# Designing a minibinder against ureidoglycolate hydrolase

The target is ureidoglycolate hydrolase, an enzyme of purine breakdown; the sequence used may be one domain of it. The binder is a small helical protein of 94 residues. Nothing here was measured in a laboratory: the structures and the outcomes alike are computed.

Target sequence: MWNLVRIPVEPLVPKTFAPFGHVIRTFEERKPDKVKGGYATNAYPVLATPGPEPKDGPGWYAPHPQRVPISEGLERAHFAFHTDAGQSFYPSLRSPSVFLVGAIQDDIQAEELRAFYSAGDVGVCLHLGVWHTMPICVEGHDVYQTTRGDQDYQAHSVEIDFDLERGQSIVPDMDNFKGG

Starting design: LYLLQELDAIHDMYDEFSKLPKAEFVEIMIRLVENADDAPDELKEELFEYLEEALEEAEGSGDDSEEAVKELIDEVINRLKEIVEEYMEEEERR

In the starting model, the binder's helix 1 lay across target strands that include T41 to L47 and H141 to Q145. Binder Y2 sat against target F27, E28, T41 and Q145, and binder Q5 hydrogen-bonded to T41, both side chain and backbone. Further along, binder A9, I10 and M13 covered target A43, P45, L47 and V143, while F17 and L20 met H141. Helix 2 reached a target loop, with binder R31 and L32 on L93 and N35 on R94. Just after it, binder D37 formed a salt bridge with R94, and D38 sat near E28, a like charge.

Each trial made three changes to the current lead, which at first was this starting design.

## Trial 1: Q5H, E6L, D12L

Q5H, E6L and D12L, all on helix 1, were expected to give a much weaker binder, so the current lead stayed. Q5 had held target T41 by hydrogen bonds, E6 had bonded to S92 and touched V143, and D12 had no steady contact. The variant's own contacts could not be modelled reliably. Histidine differs from glutamine in size and shape, so the T41 bonds may have suffered, but the changes were not separated.

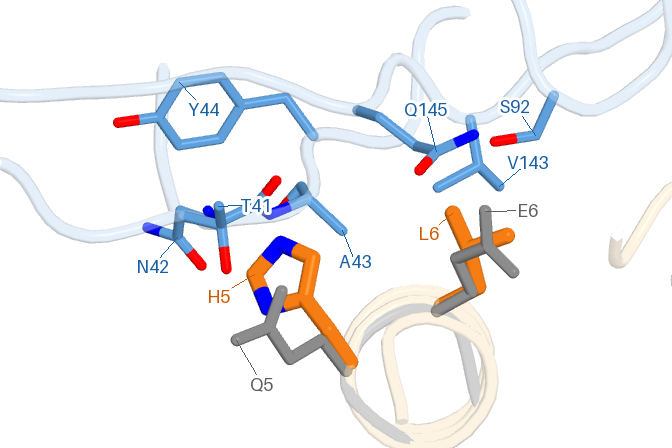
Q5H and E6L beside target T41, S92 and V143, with the old side chain gray, the new one orange, target residues blue, and the variant laid onto the earlier pose. Each close-up shows one of several predicted models, with close polar atoms joined by dashes; the discussion ignores those that don't recur across predictions.

## Trial 2: F17I, L32A, N35D

F17I on helix 1, with L32A and N35D on helix 2, was predicted to diminish binding greatly; none was kept. In the lead, F17 touched target H141, L32 covered L93 and N35 lay against R94. No trustworthy pose emerged for the variant. Aspartate's charge should suit R94 on paper, but F17I and L32A both removed bulk, which may have thinned the contact.

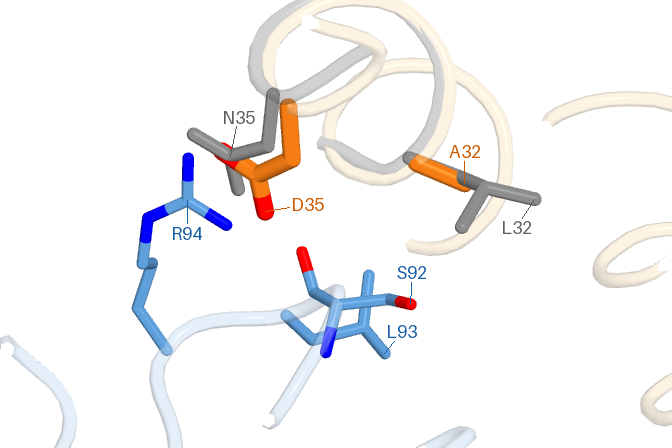
L32A and N35D near target S92, L93 and R94, with the variant laid onto the earlier pose.

## Trial 3: E6F, M13K, R31N

For E6F, M13K and R31N, predicted affinity was far lower, and the current lead was unchanged. E6 had met target S92 and V143, M13 had rested on P45 and L47, and R31 had bonded to the backbone of L93. What replaced those contacts is unclear. Lysine probably fits poorly at position 13, where its charge would face the greasy P45 and L47.

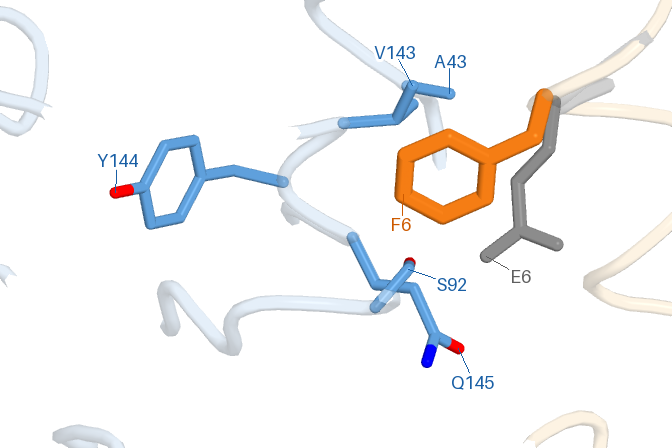
E6F near target A43, S92, V143 and Q145, with the variant laid onto the earlier pose.

## Trial 4: A9S, I10V, N35Q

A9S, I10V and N35Q were together predicted to be strongly deleterious, and the lead held. A9 had touched target A43 and P45, I10 had covered V143, and N35 had lain on R94. All three changes are modest in size, and with no dependable model of the variant, the contacts do not explain so large a drop.

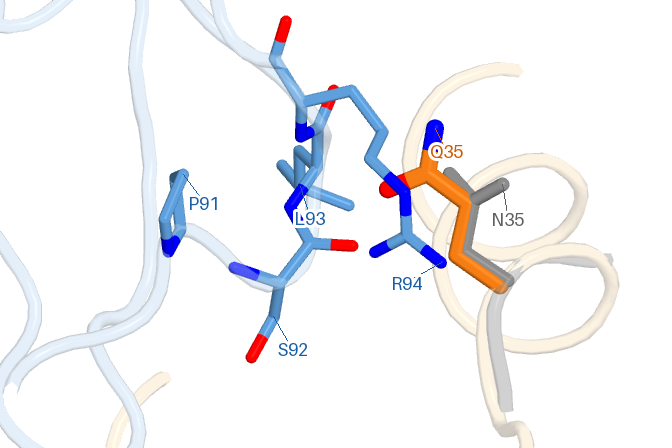
N35Q near target S92, L93 and R94, with the variant laid onto the earlier pose.

## Trial 5: Q5A, E6V, D15E

Q5A, E6V and D15E, all on helix 1, were expected to make a weaker binder, this time by a plain rather than a large margin. The lead stayed. Q5 had bonded to target T41 and E6 to S92, while D15 had no steady contact. The new arrangement was not resolved with confidence. Alanine's side chain cannot hydrogen-bond, so losing the hold on T41 is a likely part of the cost.

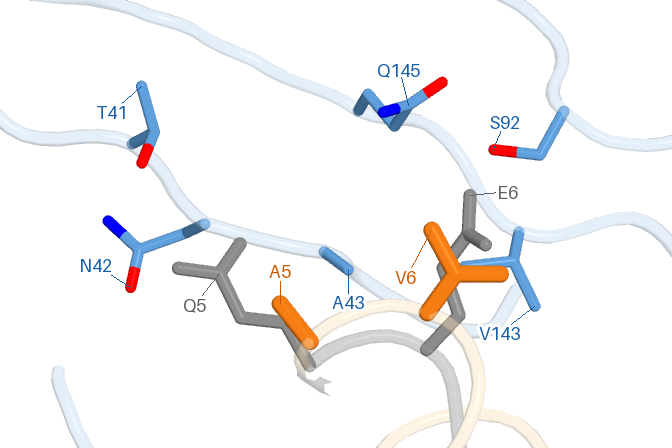
Q5A and E6V near target T41, N42, S92 and V143.

## Trial 6: Q5L, L20E, N35S

With Q5L, L20E and N35S, predicted affinity was much lower, so nothing was carried forward. Q5 had bonded to target T41, L20, in the loop after helix 1, had touched H141, and N35 had lain on R94. The variant's pose was too uncertain to read. Leucine is close to glutamine in size but cannot make its hydrogen bonds, which may explain part of the loss.

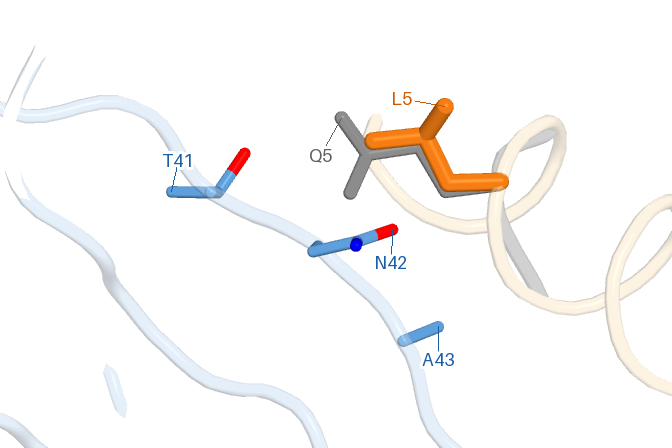
Q5L near target T41, N42 and A43, with the variant laid onto the earlier pose.

## Trial 7: Y2L, A9I, M13L

Y2L, A9I and M13L, spread along helix 1, were predicted to be strongly deleterious together, and the current lead stood. Y2 had covered target F27, E28, T41 and Q145, A9 had met A43 and P45, and M13 had met P45 and L47. No firm replacement contacts could be assigned. Leucine lacks tyrosine's ring and hydroxyl, so it probably covered that patch less well.

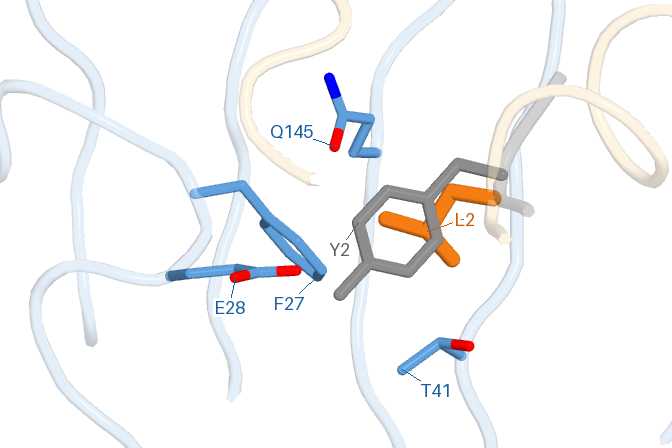
Y2L near target F27, E28, T41 and Q145.

## Trial 8: E16M, L20T, N35Y

E16M, L20T and N35Y were expected to yield a much weaker binder; the lead did not change. E16 had lain against target L47, L20 against H141 and N35 against R94. Methionine might seem a good partner for L47, yet the modelling gave no stable answer about where it went. Threonine is smaller and more polar than leucine, which may have weakened the contact with H141.

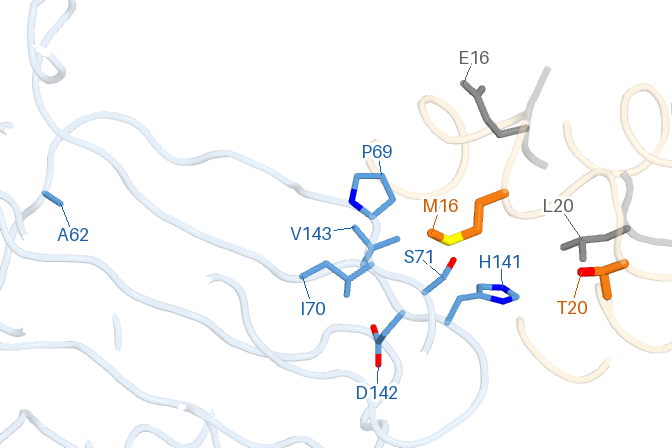
E16M and L20T near target I70, H141 and V143.

## Trial 9: D15F, E16Q, L20M

D15F, E16Q and L20M were predicted to diminish binding by a large margin, and all were dropped. D15 had no steady partner on the target, E16 had touched L47, and L20 had touched H141. The variant's placement was unreliable. The known contacts do not say which change did the harm.

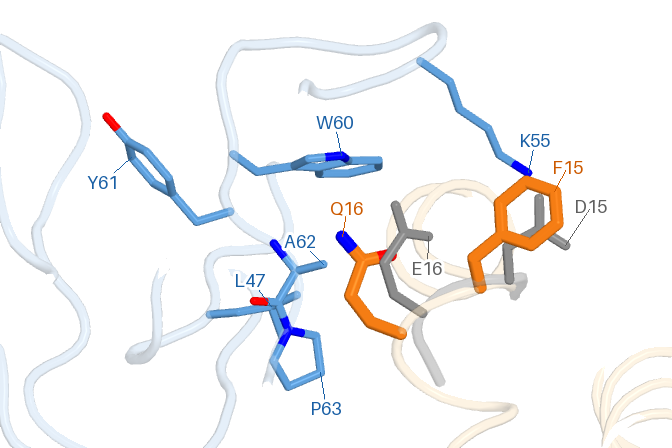
D15F and E16Q near target L47, W60, Y61 and P63, with the variant laid onto the earlier pose.

## Trial 10: Y2F, D12I, L20I

For Y2F, D12I and L20I, predicted affinity again came out far lower, leaving the lead in place. Y2 had covered target F27, E28, T41 and Q145, L20 had touched H141, and D12 had touched nothing steadily. Y2F removes only a hydroxyl and L20I only reshapes a greasy side chain. Without a dependable pose, the size of the drop remains unexplained.

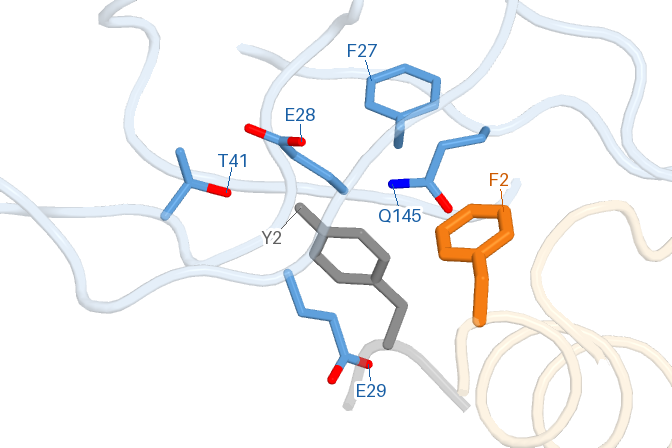
Y2F near target F27, E28, T41 and Q145.

## Trial 11: Q5Y, M13S, E16L

Q5Y, M13S and E16L, all on helix 1, were expected to bind much more weakly as a set, and the lead was kept. Q5 had bonded to target T41, M13 had covered P45 and L47, and E16 had also met L47. The variant's contacts could not be pinned down. Serine is small and polar, so it likely gave up much of methionine's greasy cover.

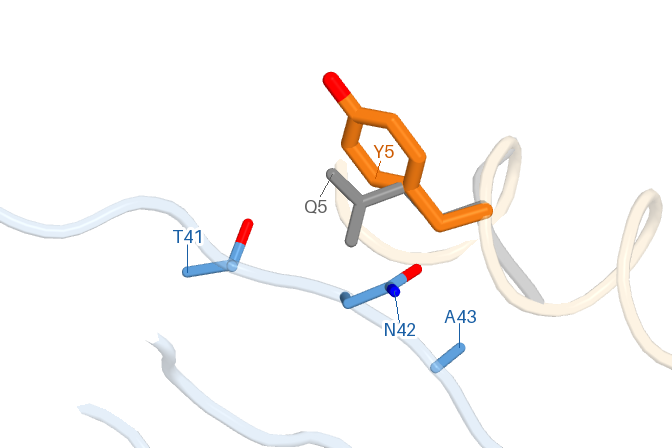
Q5Y near target T41, N42 and A43, with the variant laid onto the earlier pose.

## Trial 12: E6L, D15E, E16Y

E6L, D15E and E16Y, all on helix 1, were predicted to boost binding greatly, and all three were carried forward in a new current lead. L6 gave up the hydrogen bond to target S92 but lay against S92, V143 and Q145. Y16 kept L47 and added contact and a hydrogen bond with H141, while E15 only grazed P52 and Y61. The pose also shifted: M13 gained H141, Y2 lost Q145, and binder D38 no longer sat near E28. Tyrosine's ring and hydroxyl plausibly helped at H141, but the changes were not tested apart. E6L had also appeared in trial 1, so it was not enough in every combination.

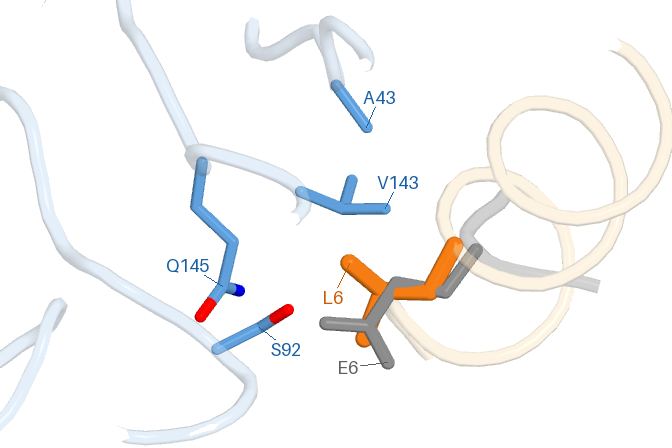
E6L near target A43, S92, V143 and Q145.

## Trial 13: D8E, E34K, D74E

D8E on helix 1, E34K on helix 2 and D74E on helix 4 were predicted to be beneficial, by a plain margin, and joined the lead. D8 had touched target H64, and E8 held nothing steadily; positions 34 and 74 had no steady contact before or after. Elsewhere, D12 came to rest on A62, and both E15 and Y16 on W60. The changed residues' own contacts do not explain the gain.

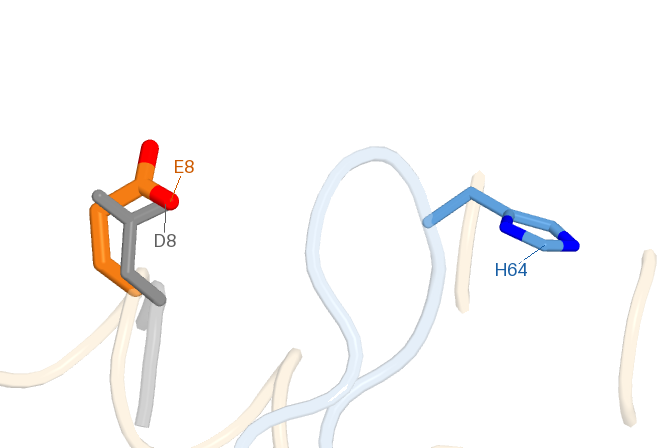
D8E near target H64.

## Trial 14: Y2K, I10T, D37E

With Y2K, I10T and D37E, the design was expected to be a far weaker binder, so the lead kept its residues. Y2 had touched target F27, E28 and T41 and hydrogen-bonded to E28, I10 had covered V143, and D37 had paired with R94. The new pose was not credible enough to interpret. Lysine and glutamate carry suitable charges for E28 and R94, but threonine is more polar than isoleucine and may have suited V143 less.

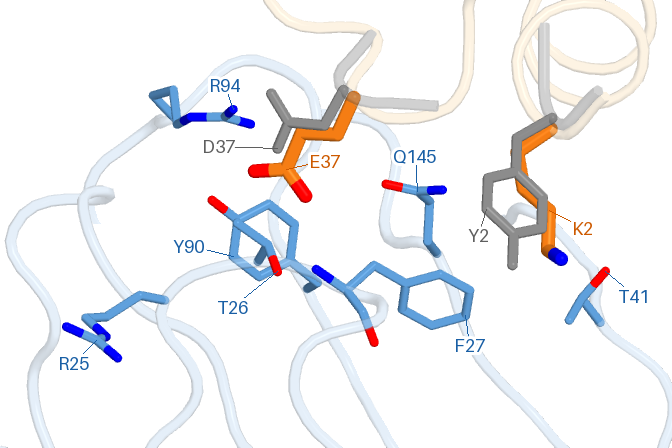
Y2K and D37E near target F27, T41, R94 and Q145, with the variant laid onto the earlier pose.

## Trial 15: L6A, D12Q, L32I

L6A, D12Q and L32I were predicted to be strongly deleterious together, and the lead stood. Here the new contacts could be read, in a different pose. L6 had covered target S92, V143 and Q145, whereas A6 made only slight contact with S92 and L93. D12 had lain on A62, but Q12 just brushed R67. I32 still covered L93. Alanine's small size probably cost contact at position 6.

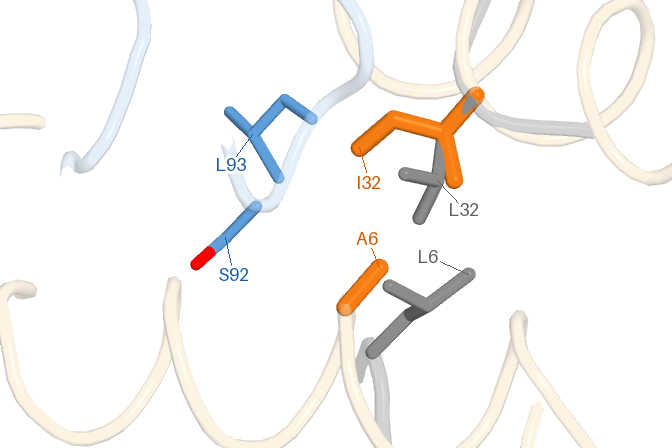
L6A and L32I near target S92 and L93, with the old binder laid onto the new pose.

## Trial 16: Y2F, I10V, R31F

For Y2F, I10V and R31F, predicted affinity was much lower, and the lead was retained. Y2 had bonded to target E28 and covered F27 and T41, I10 had met V143, and R31 had met L93. The variant had no reliable pose. Phenylalanine has no hydroxyl, so it could not replace tyrosine's hydrogen bond to E28, a possible share of the loss.

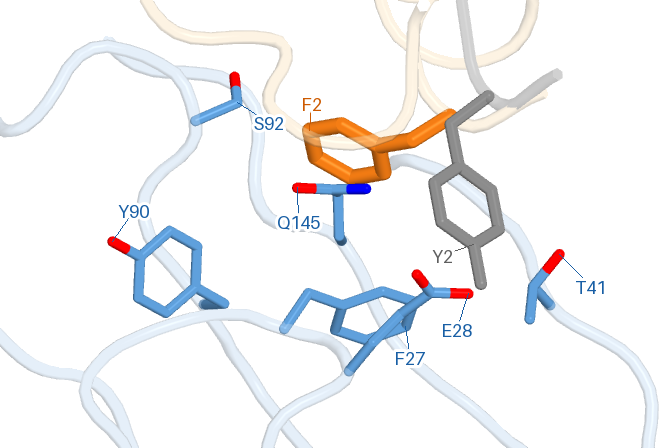
Y2F near target F27, E28, T41 and Q145, with the variant laid onto the earlier pose.

## Trial 17: M13L, Y16H, F17Y

M13L, Y16H and F17Y, neighbors on helix 1, were predicted to diminish binding greatly, and none was adopted. M13 had covered target P45, L47 and H141, Y16 had met L47 and W60 and bonded to H141, and F17 had also touched H141. The replacement contacts stayed unresolved. Histidine is smaller than tyrosine and may have covered L47 and W60 less fully.

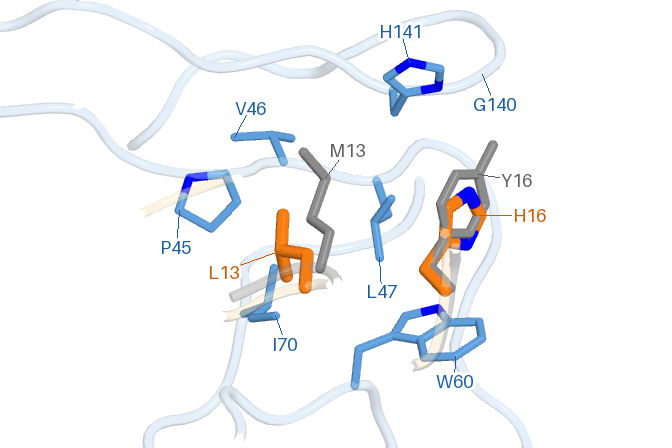
M13L and Y16H near target P45, L47, W60 and H141, with the variant laid onto the earlier pose.

## The best design and what the target wants

The best design was the lead from trial 13, carrying E6L, D8E, D15E, E16Y, E34K and D74E. It is expected to be a much stronger binder than the start.

Final design: LYLLQLLEAIHDMYEYFSKLPKAEFVEIMIRLVKNADDAPDELKEELFEYLEEALEEAEGSGDDSEEAVKELIEEVINRLKEIVEEYMEEEERR

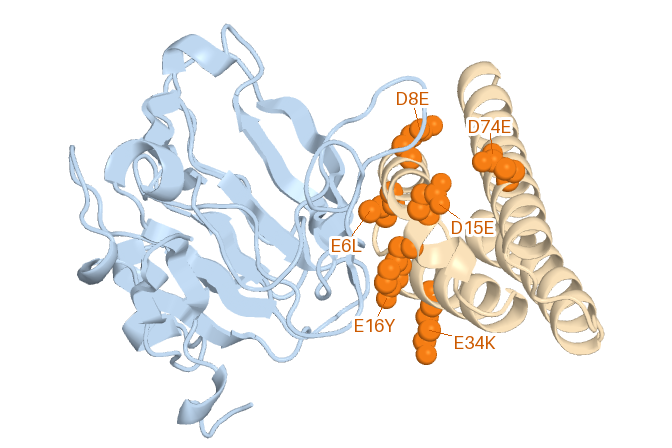
The whole final complex, with the target pale blue, the binder pale orange, and side chains that differ from the start as orange spheres.

The predictions favor a helix 1 that covers the target's strands with a mostly greasy face and a few well-placed polar groups. Because changes came in threes, these lessons describe patterns, not proven single effects.

At position 2, they favor keeping tyrosine, which covers target F27 and T41 and bonds to E28; sets with leucine, phenylalanine or lysine there all did worse. At position 5, glutamine bonds to T41, and no set replacing it did better. Position 6 appears to suit leucine against V143, though only in the right company; alanine looks too small. Positions 9, 10 and 13 are best left as alanine, isoleucine and methionine, since even mild swaps appeared only in losing sets.

Position 16 seems to want tyrosine, which reaches L47, W60 and H141. Sets with methionine, glutamine, leucine or histidine there all fell short. F17 also touches H141 and is worth keeping.

On helix 2, the predictions favor keeping R31 and L32 on L93, and N35 at S92 and R94, with D37 after the helix paired to R94. What to avoid is charge or small polar groups facing P45, L47 and V143, and the loss of the hydrogen bonds at T41. The gain from D8E, E34K and D74E is a reminder that changes with little direct contact can matter in the predictions for reasons the contacts do not show.